# Designing a minibinder for a Panacea domain protein

A loop tyrosine stands out in this target's binding site, touched by side chains from two different helices of the starting binder. The target is a Panacea domain-containing protein from Bradyrhizobium, possibly a single domain of it, and the binder has 84 residues. Every structure and every effect on binding described here comes from computer prediction, and none has been measured.

Target sequence: MSATSQVYSSRSIANYLLEQCGARGGLDPLQTIKLTYIAHGFHLGFYDDPLIEDDVEAWKYGPVVRPVYSMVPYGSSKVTQPITLERPNLTARDKGLVDAIIQNYSGLSGLYLSSLTHQQGTPWAITWQRFGQNAVIPRELIREHYKRVIAGGSAAVGTLGL

Starting binder sequence: MKLTEKEKILLIGLIQVYFAYLAGENPFDDDDDDDYDDAIFLSSDSVSEDDVRLLRSIIRKLSSESGEMSAVRRMVERYLERVQ

That tyrosine is the target's Tyr61. Each mutant carries one replacement in the binder and is compared with the template, meaning the best design so far.

## Helix 2 and the target's tyrosines

Q: Binder Phe41, in helix 2, packs against the target's Tyr61 and Leu111. Is Phe41→Ile a predicted gain, a loss or neutral for binding?

A: A large loss. The model no longer settles on a reliable arrangement of the complex, so there are no new contacts to read. A shorter, branched side chain probably cannot fill the space of the flat ring.

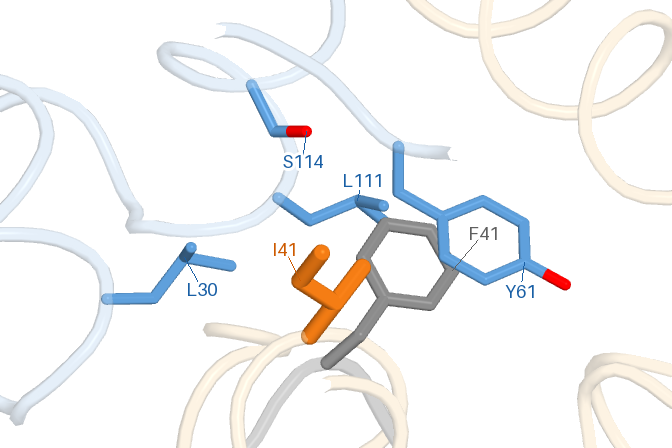
Phe41→Ile, with the old side chain in gray, the new one in orange and target Leu30, Tyr61, Leu111 and Ser114 in blue. Throughout, dashed lines are the polar contacts of just the one model drawn; some don't hold up in repeat predictions, and the text doesn't count them.

Q: Binder Tyr36, also in helix 2, hydrogen-bonds through its backbone to target Tyr69. Would Tyr36→Arg disrupt predicted binding?

A: No, it enhances it, and this mutant becomes the template. Arg36 hydrogen-bonds to the backbone of target Tyr69 and Val72 and packs against Tyr69 and Tyr74. Its long chain and hydrogen-bond donors seem to suit this stretch, outweighing lost contacts that include the salt bridge from binder Asp35 to target Lys60.

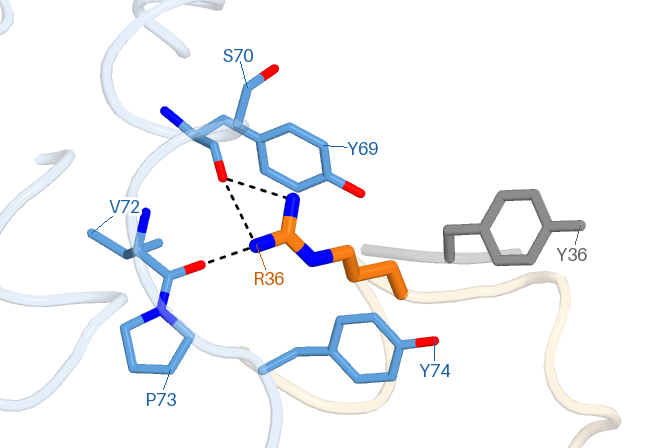
Tyr36→Arg beside target Tyr69, Val72 and Tyr74.

Q: Binder Asp37 lies against target Trp59, Tyr61 and Tyr69, with a backbone hydrogen bond to Tyr69. What is Asp37→Met predicted to do to binding?

A: It strengthens binding, and the template now carries both Arg36 and Met37. Methionine keeps the three aromatic neighbours and also reaches target Ile33 and Val64. A flexible hydrophobic chain likely suits this pocket better than a carboxylate, which is costly to take out of water. Binder Asp33 also gains contacts with target Trp59 and Tyr69 and a salt bridge to Arg66.

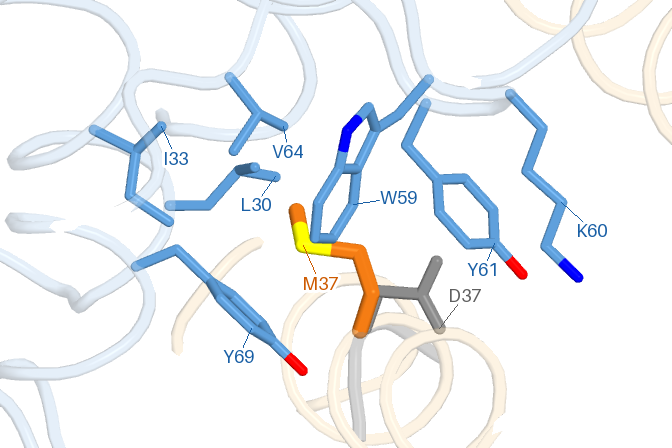
Asp37→Met among target Ile33, Trp59, Tyr61, Val64 and Tyr69.

Q: In this template, binder Phe41 touches target Leu30, Tyr61 and Leu111. Is the Phe41→His mutant predicted to bind worse?

A: Yes, far worse. Histidine keeps target Leu30 and Tyr61 and hydrogen-bonds to Ser114, but loses Leu111, while binder Met37 loses target Ile33. A smaller, polar ring appears to be a poor substitute in these oily surroundings.

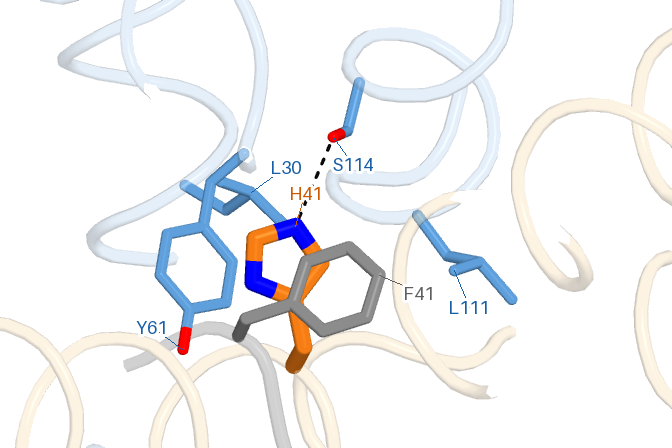
Phe41→His near target Leu30, Tyr61, Leu111 and Ser114.

## Helix 1 near the target's His118

Q: Binder Gly13 only grazes target Ser115, His118 and Gln119. Claim: Gly13→Val gives a better predicted binder than the template. Agree or disagree?

A: Disagree; it is predicted to bind worse. Valine packs against target Ser114, Ser115 and His118 and makes a backbone hydrogen bond to Ser115, but binder Ile9 loses its packing on Ser115 and its bond to Gln119. The added bulk may push helix 1 out of position.

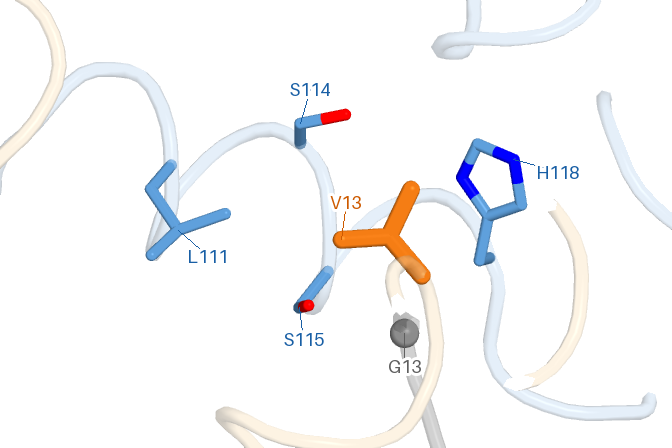
Gly13→Val facing target Ser114, Ser115 and His118.

Q: Binder Ile12 rests against target Gln119. How does Ile12→Thr stack up against the template on predicted binding?

A: Roughly level, so the template stands. Threonine keeps the contact, and binder Gly13 adds a backbone hydrogen bond to target His118. With only a polar partner, this position apparently has little need for a hydrophobic side chain.

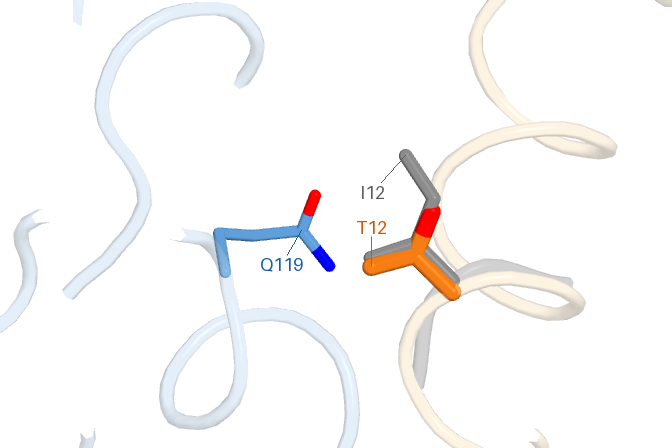
Ile12→Thr next to target Gln119.

## The patch around the target's Pro29, and a binder loop

Q: Binder Ile40, in helix 2, packs against target Pro29, Leu30, Tyr69 and Tyr74. How should Ile40→Leu be labelled for predicted binding: gain, loss or neutral?

A: Loss. Leucine holds on to Pro29 alone, and binder Met37 and Phe41 lose target Ile33 and Leu30, respectively. The two side chains are the same size but branch differently, so shape is the likely cause.

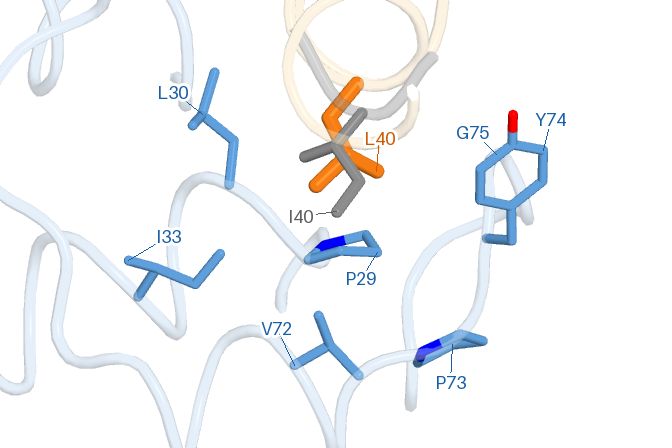
Ile40→Leu near target Pro29, Leu30 and Tyr74.

Q: Binder Phe28 sits in a loop and has no lasting contact with the target. Would Phe28→Glu be expected to disrupt binding?

A: No, predicted binding looks undisturbed, and the template is unchanged. Glutamate finds no steady partner either, which probably explains why so different a side chain matters so little.

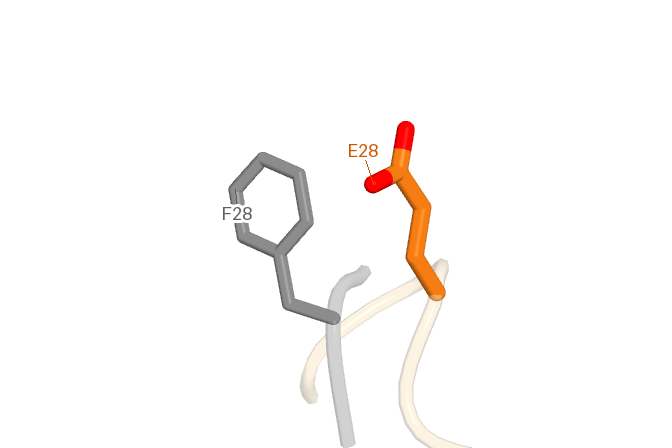
Phe28→Glu, with no target residue close enough to be drawn.

## Hydrophobic and polar contacts on both helices

Q: Binder Ile9, in helix 1, packs against target Tyr112, Ser115, Leu116 and Gly158, and its backbone hydrogen-bonds to Gln119. What does Ile9→Leu do to modelled binding?

A: It weakens it. Leucine keeps all the same partners, and binder Val17 even gains target His118, so the contacts do not explain the result. Isoleucine may simply fit more snugly.

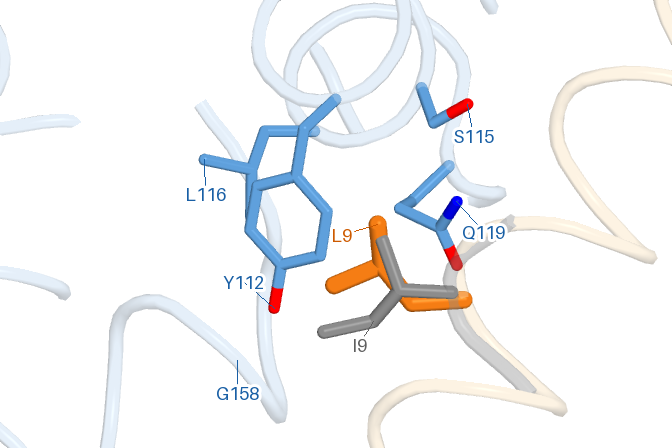
Ile9→Leu among target Tyr112, Ser115, Leu116, Gln119 and Gly158.

Q: Binder Phe41 spans target Leu30, Tyr61 and Leu111. Is the Phe41→Leu mutant a worse predicted binder than the template?

A: Yes, by a wide margin. Leucine touches only Tyr61, and binder Met37 slips away from target Ile33 and Val64. Together with the isoleucine and histidine mutants, this suggests that the position needs a side chain that is large, flat and nonpolar all at once.

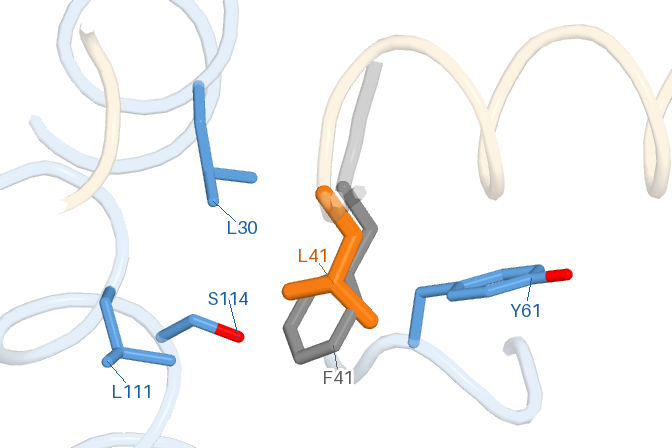
Phe41→Leu near target Leu30, Tyr61 and Leu111.

Q: Binder Asp38, in helix 2, forms a salt bridge with target Lys60 and both packs against and hydrogen-bonds to Tyr61. Claim: Asp38→Ser improves predicted binding. Agree or disagree?

A: Disagree; it is about equal, and Asp38 stays. Serine gives up both polar bonds and merely brushes Tyr61. Those bonds may be worth little because water competes for the same groups.

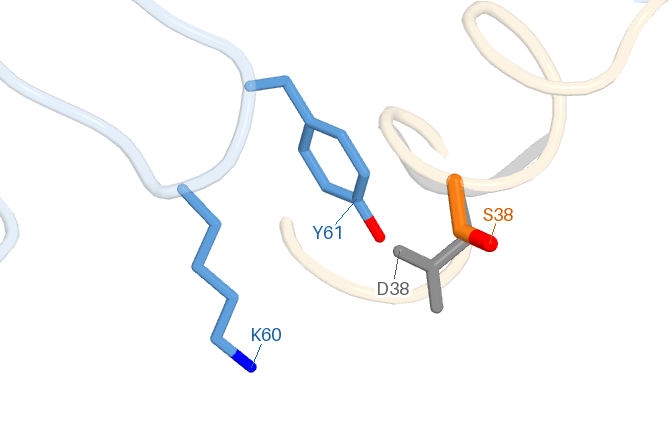
Asp38→Ser beside target Lys60 and Tyr61.

Q: Binder Ile40 sits among target Pro29, Leu30, Tyr69 and Tyr74. Where does Ile40→Phe stand against the template in predicted binding?

A: Behind it. The ring reaches target Ile33, Val72 and Pro73 but loses Leu30, as does binder Phe41. Hydrogen bonds from binder Asp33 to target Tyr69 and from binder Asp45 to the backbone of target Ser77 also disappear. The larger group seems to make room at its neighbours' expense.

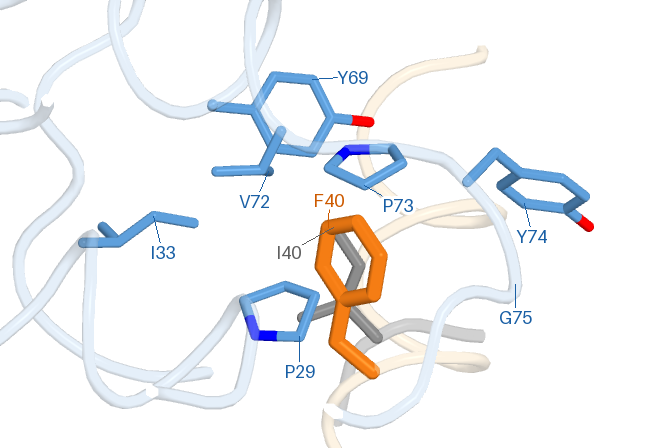
Ile40→Phe among target Pro29, Ile33, Tyr69, Val72, Pro73 and Tyr74.

## Helix 1 near the target's Gln119

Q: Binder Ile9 nestles among target Tyr112, Ser115, Leu116 and Gly158. Is Ile9→Phe a gain, a loss or neutral in the prediction?

A: A large loss. Phenylalanine leaves target Ser115 and adds packing against Gln119, Thr159 and Gly161. Since leucine also falls short, the recess probably favors isoleucine's compact shape, with a bulky ring fitting worse still.

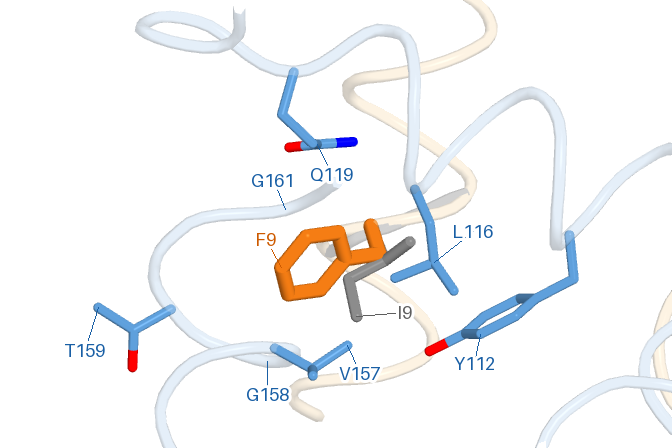
Ile9→Phe near target Tyr112, Leu116, Gly158, Thr159 and Gly161.

Q: Binder Ile12, within helix 1, has target Gln119 as its only partner. Would Ile12→Pro disrupt modelled binding?

A: Yes, severely. Proline hardly reaches Gln119, and binder Asp33 loses a hydrogen bond to target Tyr69. Because threonine is tolerated, the likelier cause is the backbone: proline lacks the amide hydrogen that a helix relies on and tends to kink it.

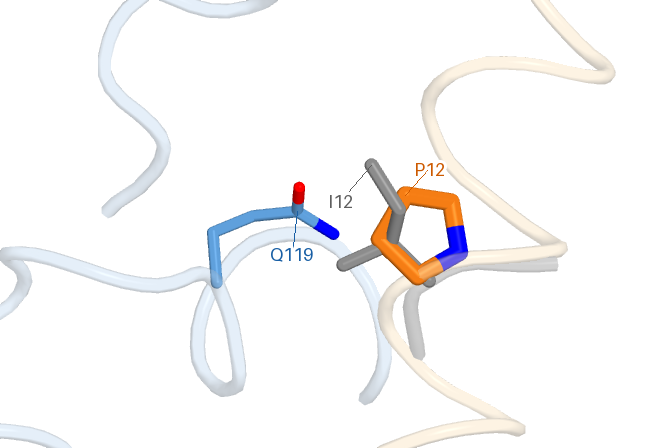
Ile12→Pro next to target Gln119.

## Polar contacts and close packing across the interface

Q: Binder Asp38 pairs with target Lys60 and hydrogen-bonds to Tyr61. What effect is Asp38→Gln expected to have on binding?

A: Nothing notable; predicted binding holds steady and the template stays. Glutamine only packs against Tyr61, while binder Asp34 takes up a salt bridge with Lys60. That may compensate, although the serine mutant suggests the charge is dispensable anyway.

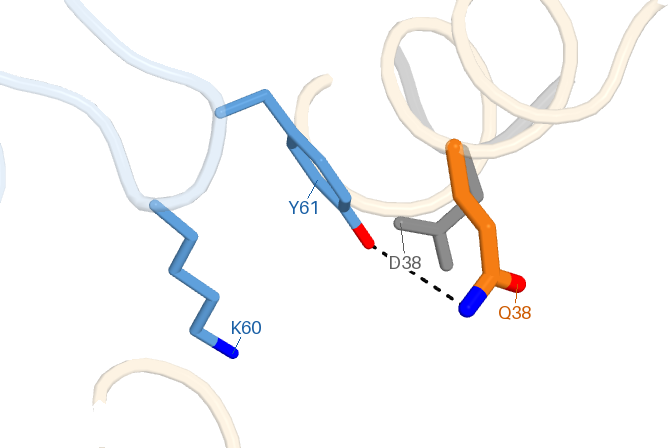
Asp38→Gln beside target Lys60 and Tyr61.

Q: Binder Gly13, in helix 1, makes only glancing contact with target Ser115, His118 and Gln119. Is Gly13→Asp predicted to bind worse than the template?

A: Yes, much worse, even though aspartate packs against and hydrogen-bonds to both Ser115 and His118. As with valine, there seems to be too little room for a side chain, and burying a charge probably adds to the cost.

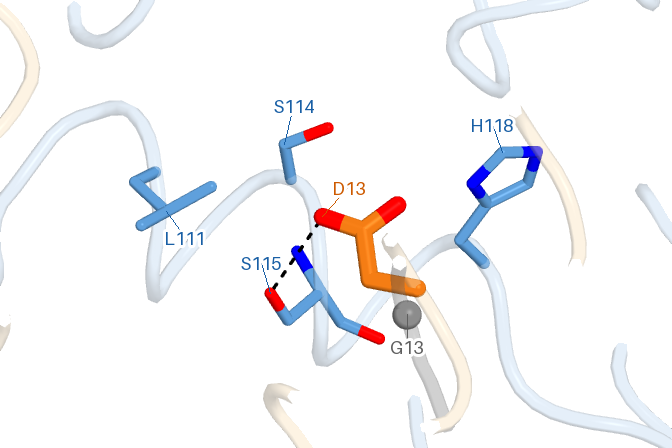
Gly13→Asp facing target Ser115 and His118.

Q: Binder Ile40 links target Pro29 and Leu30 with Tyr69 and Tyr74. Claim: Ile40→Val is the better predicted binder. Agree or disagree?

A: Disagree; it is modelled as weaker. Valine keeps Pro29 and Leu30 but misses both tyrosines, and binder Asp33 loses target Trp59, Arg66 and its backbone bond to Tyr69. Of the side chains tried, only isoleucine appears to have the length and branching to touch all four partners.

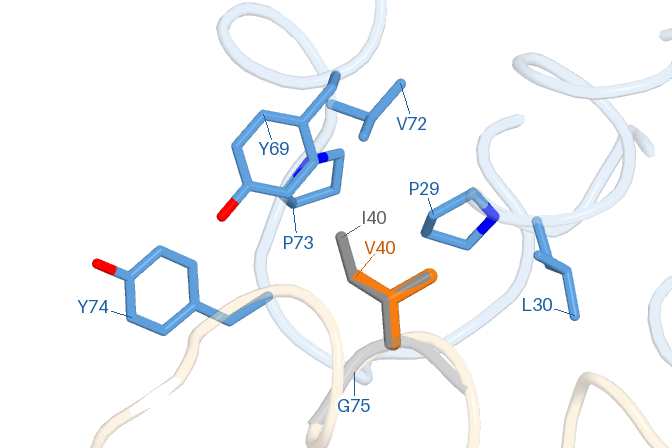
Ile40→Val near target Pro29, Leu30, Tyr69 and Tyr74.

Q: Binder Glu5, at the start of helix 1, packs against target Gly158. How does Glu5→Ser compare with the template on predicted binding?

A: Roughly level, so Glu5 is kept. Serine scarcely touches Gly158, and binder Gly13 gains a backbone hydrogen bond to target His118. The glutamate's contact at the rim probably contributes little.

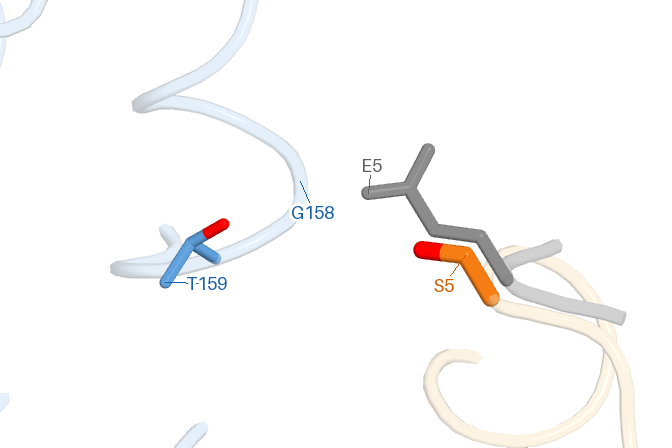
Glu5→Ser near target Gly158 and Thr159.

## What this target wants from a binder

The best design carries Tyr36→Arg + Asp37→Met. It is predicted to bind far better than the start, with a confidently modelled interface.

Final binder sequence: MKLTEKEKILLIGLIQVYFAYLAGENPFDDDDDDDRMDAIFLSSDSVSEDDVRLLRSIIRKLSSESGEMSAVRRMVERYLERVQ

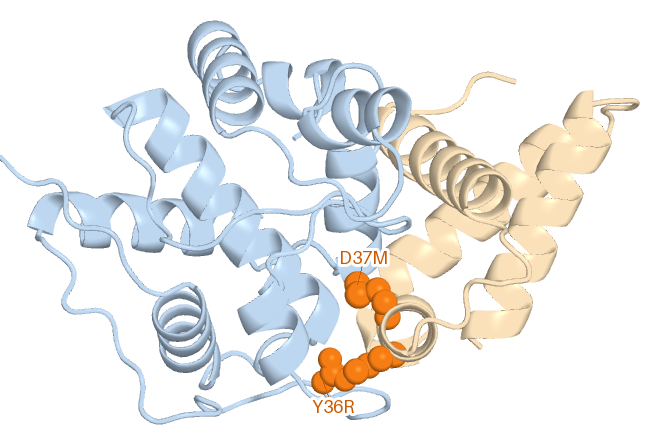
The whole final complex, with the target in pale blue, the binder in pale orange and the side chains that differ from the start as orange spheres.

The predictions favor a closely fitted hydrophobic core on binder helix 2: phenylalanine at 41 across target Leu30, Tyr61 and Leu111, isoleucine at 40 between target Pro29 and the Tyr69 and Tyr74 rings, and methionine at 37 in the pocket lined by target Trp59, Tyr61 and Tyr69. Beside this core, they favor arginine at 36, which can donate hydrogen bonds to the target's backbone.

On helix 1, they favor isoleucine at 9 against target Tyr112 and Leu116, and glycine at 13, where the helix passes target Ser115 and His118. Binder positions 5, 28 and 38 tolerate the replacements tried, and 12 accepts threonine.

The predictions argue against proline at 12, bulk or charge at 13, a carboxylate at 37, and even similar-looking replacements at 9, 40 and 41. On this target, matching the shape of a pocket appears to matter more than adding contacts.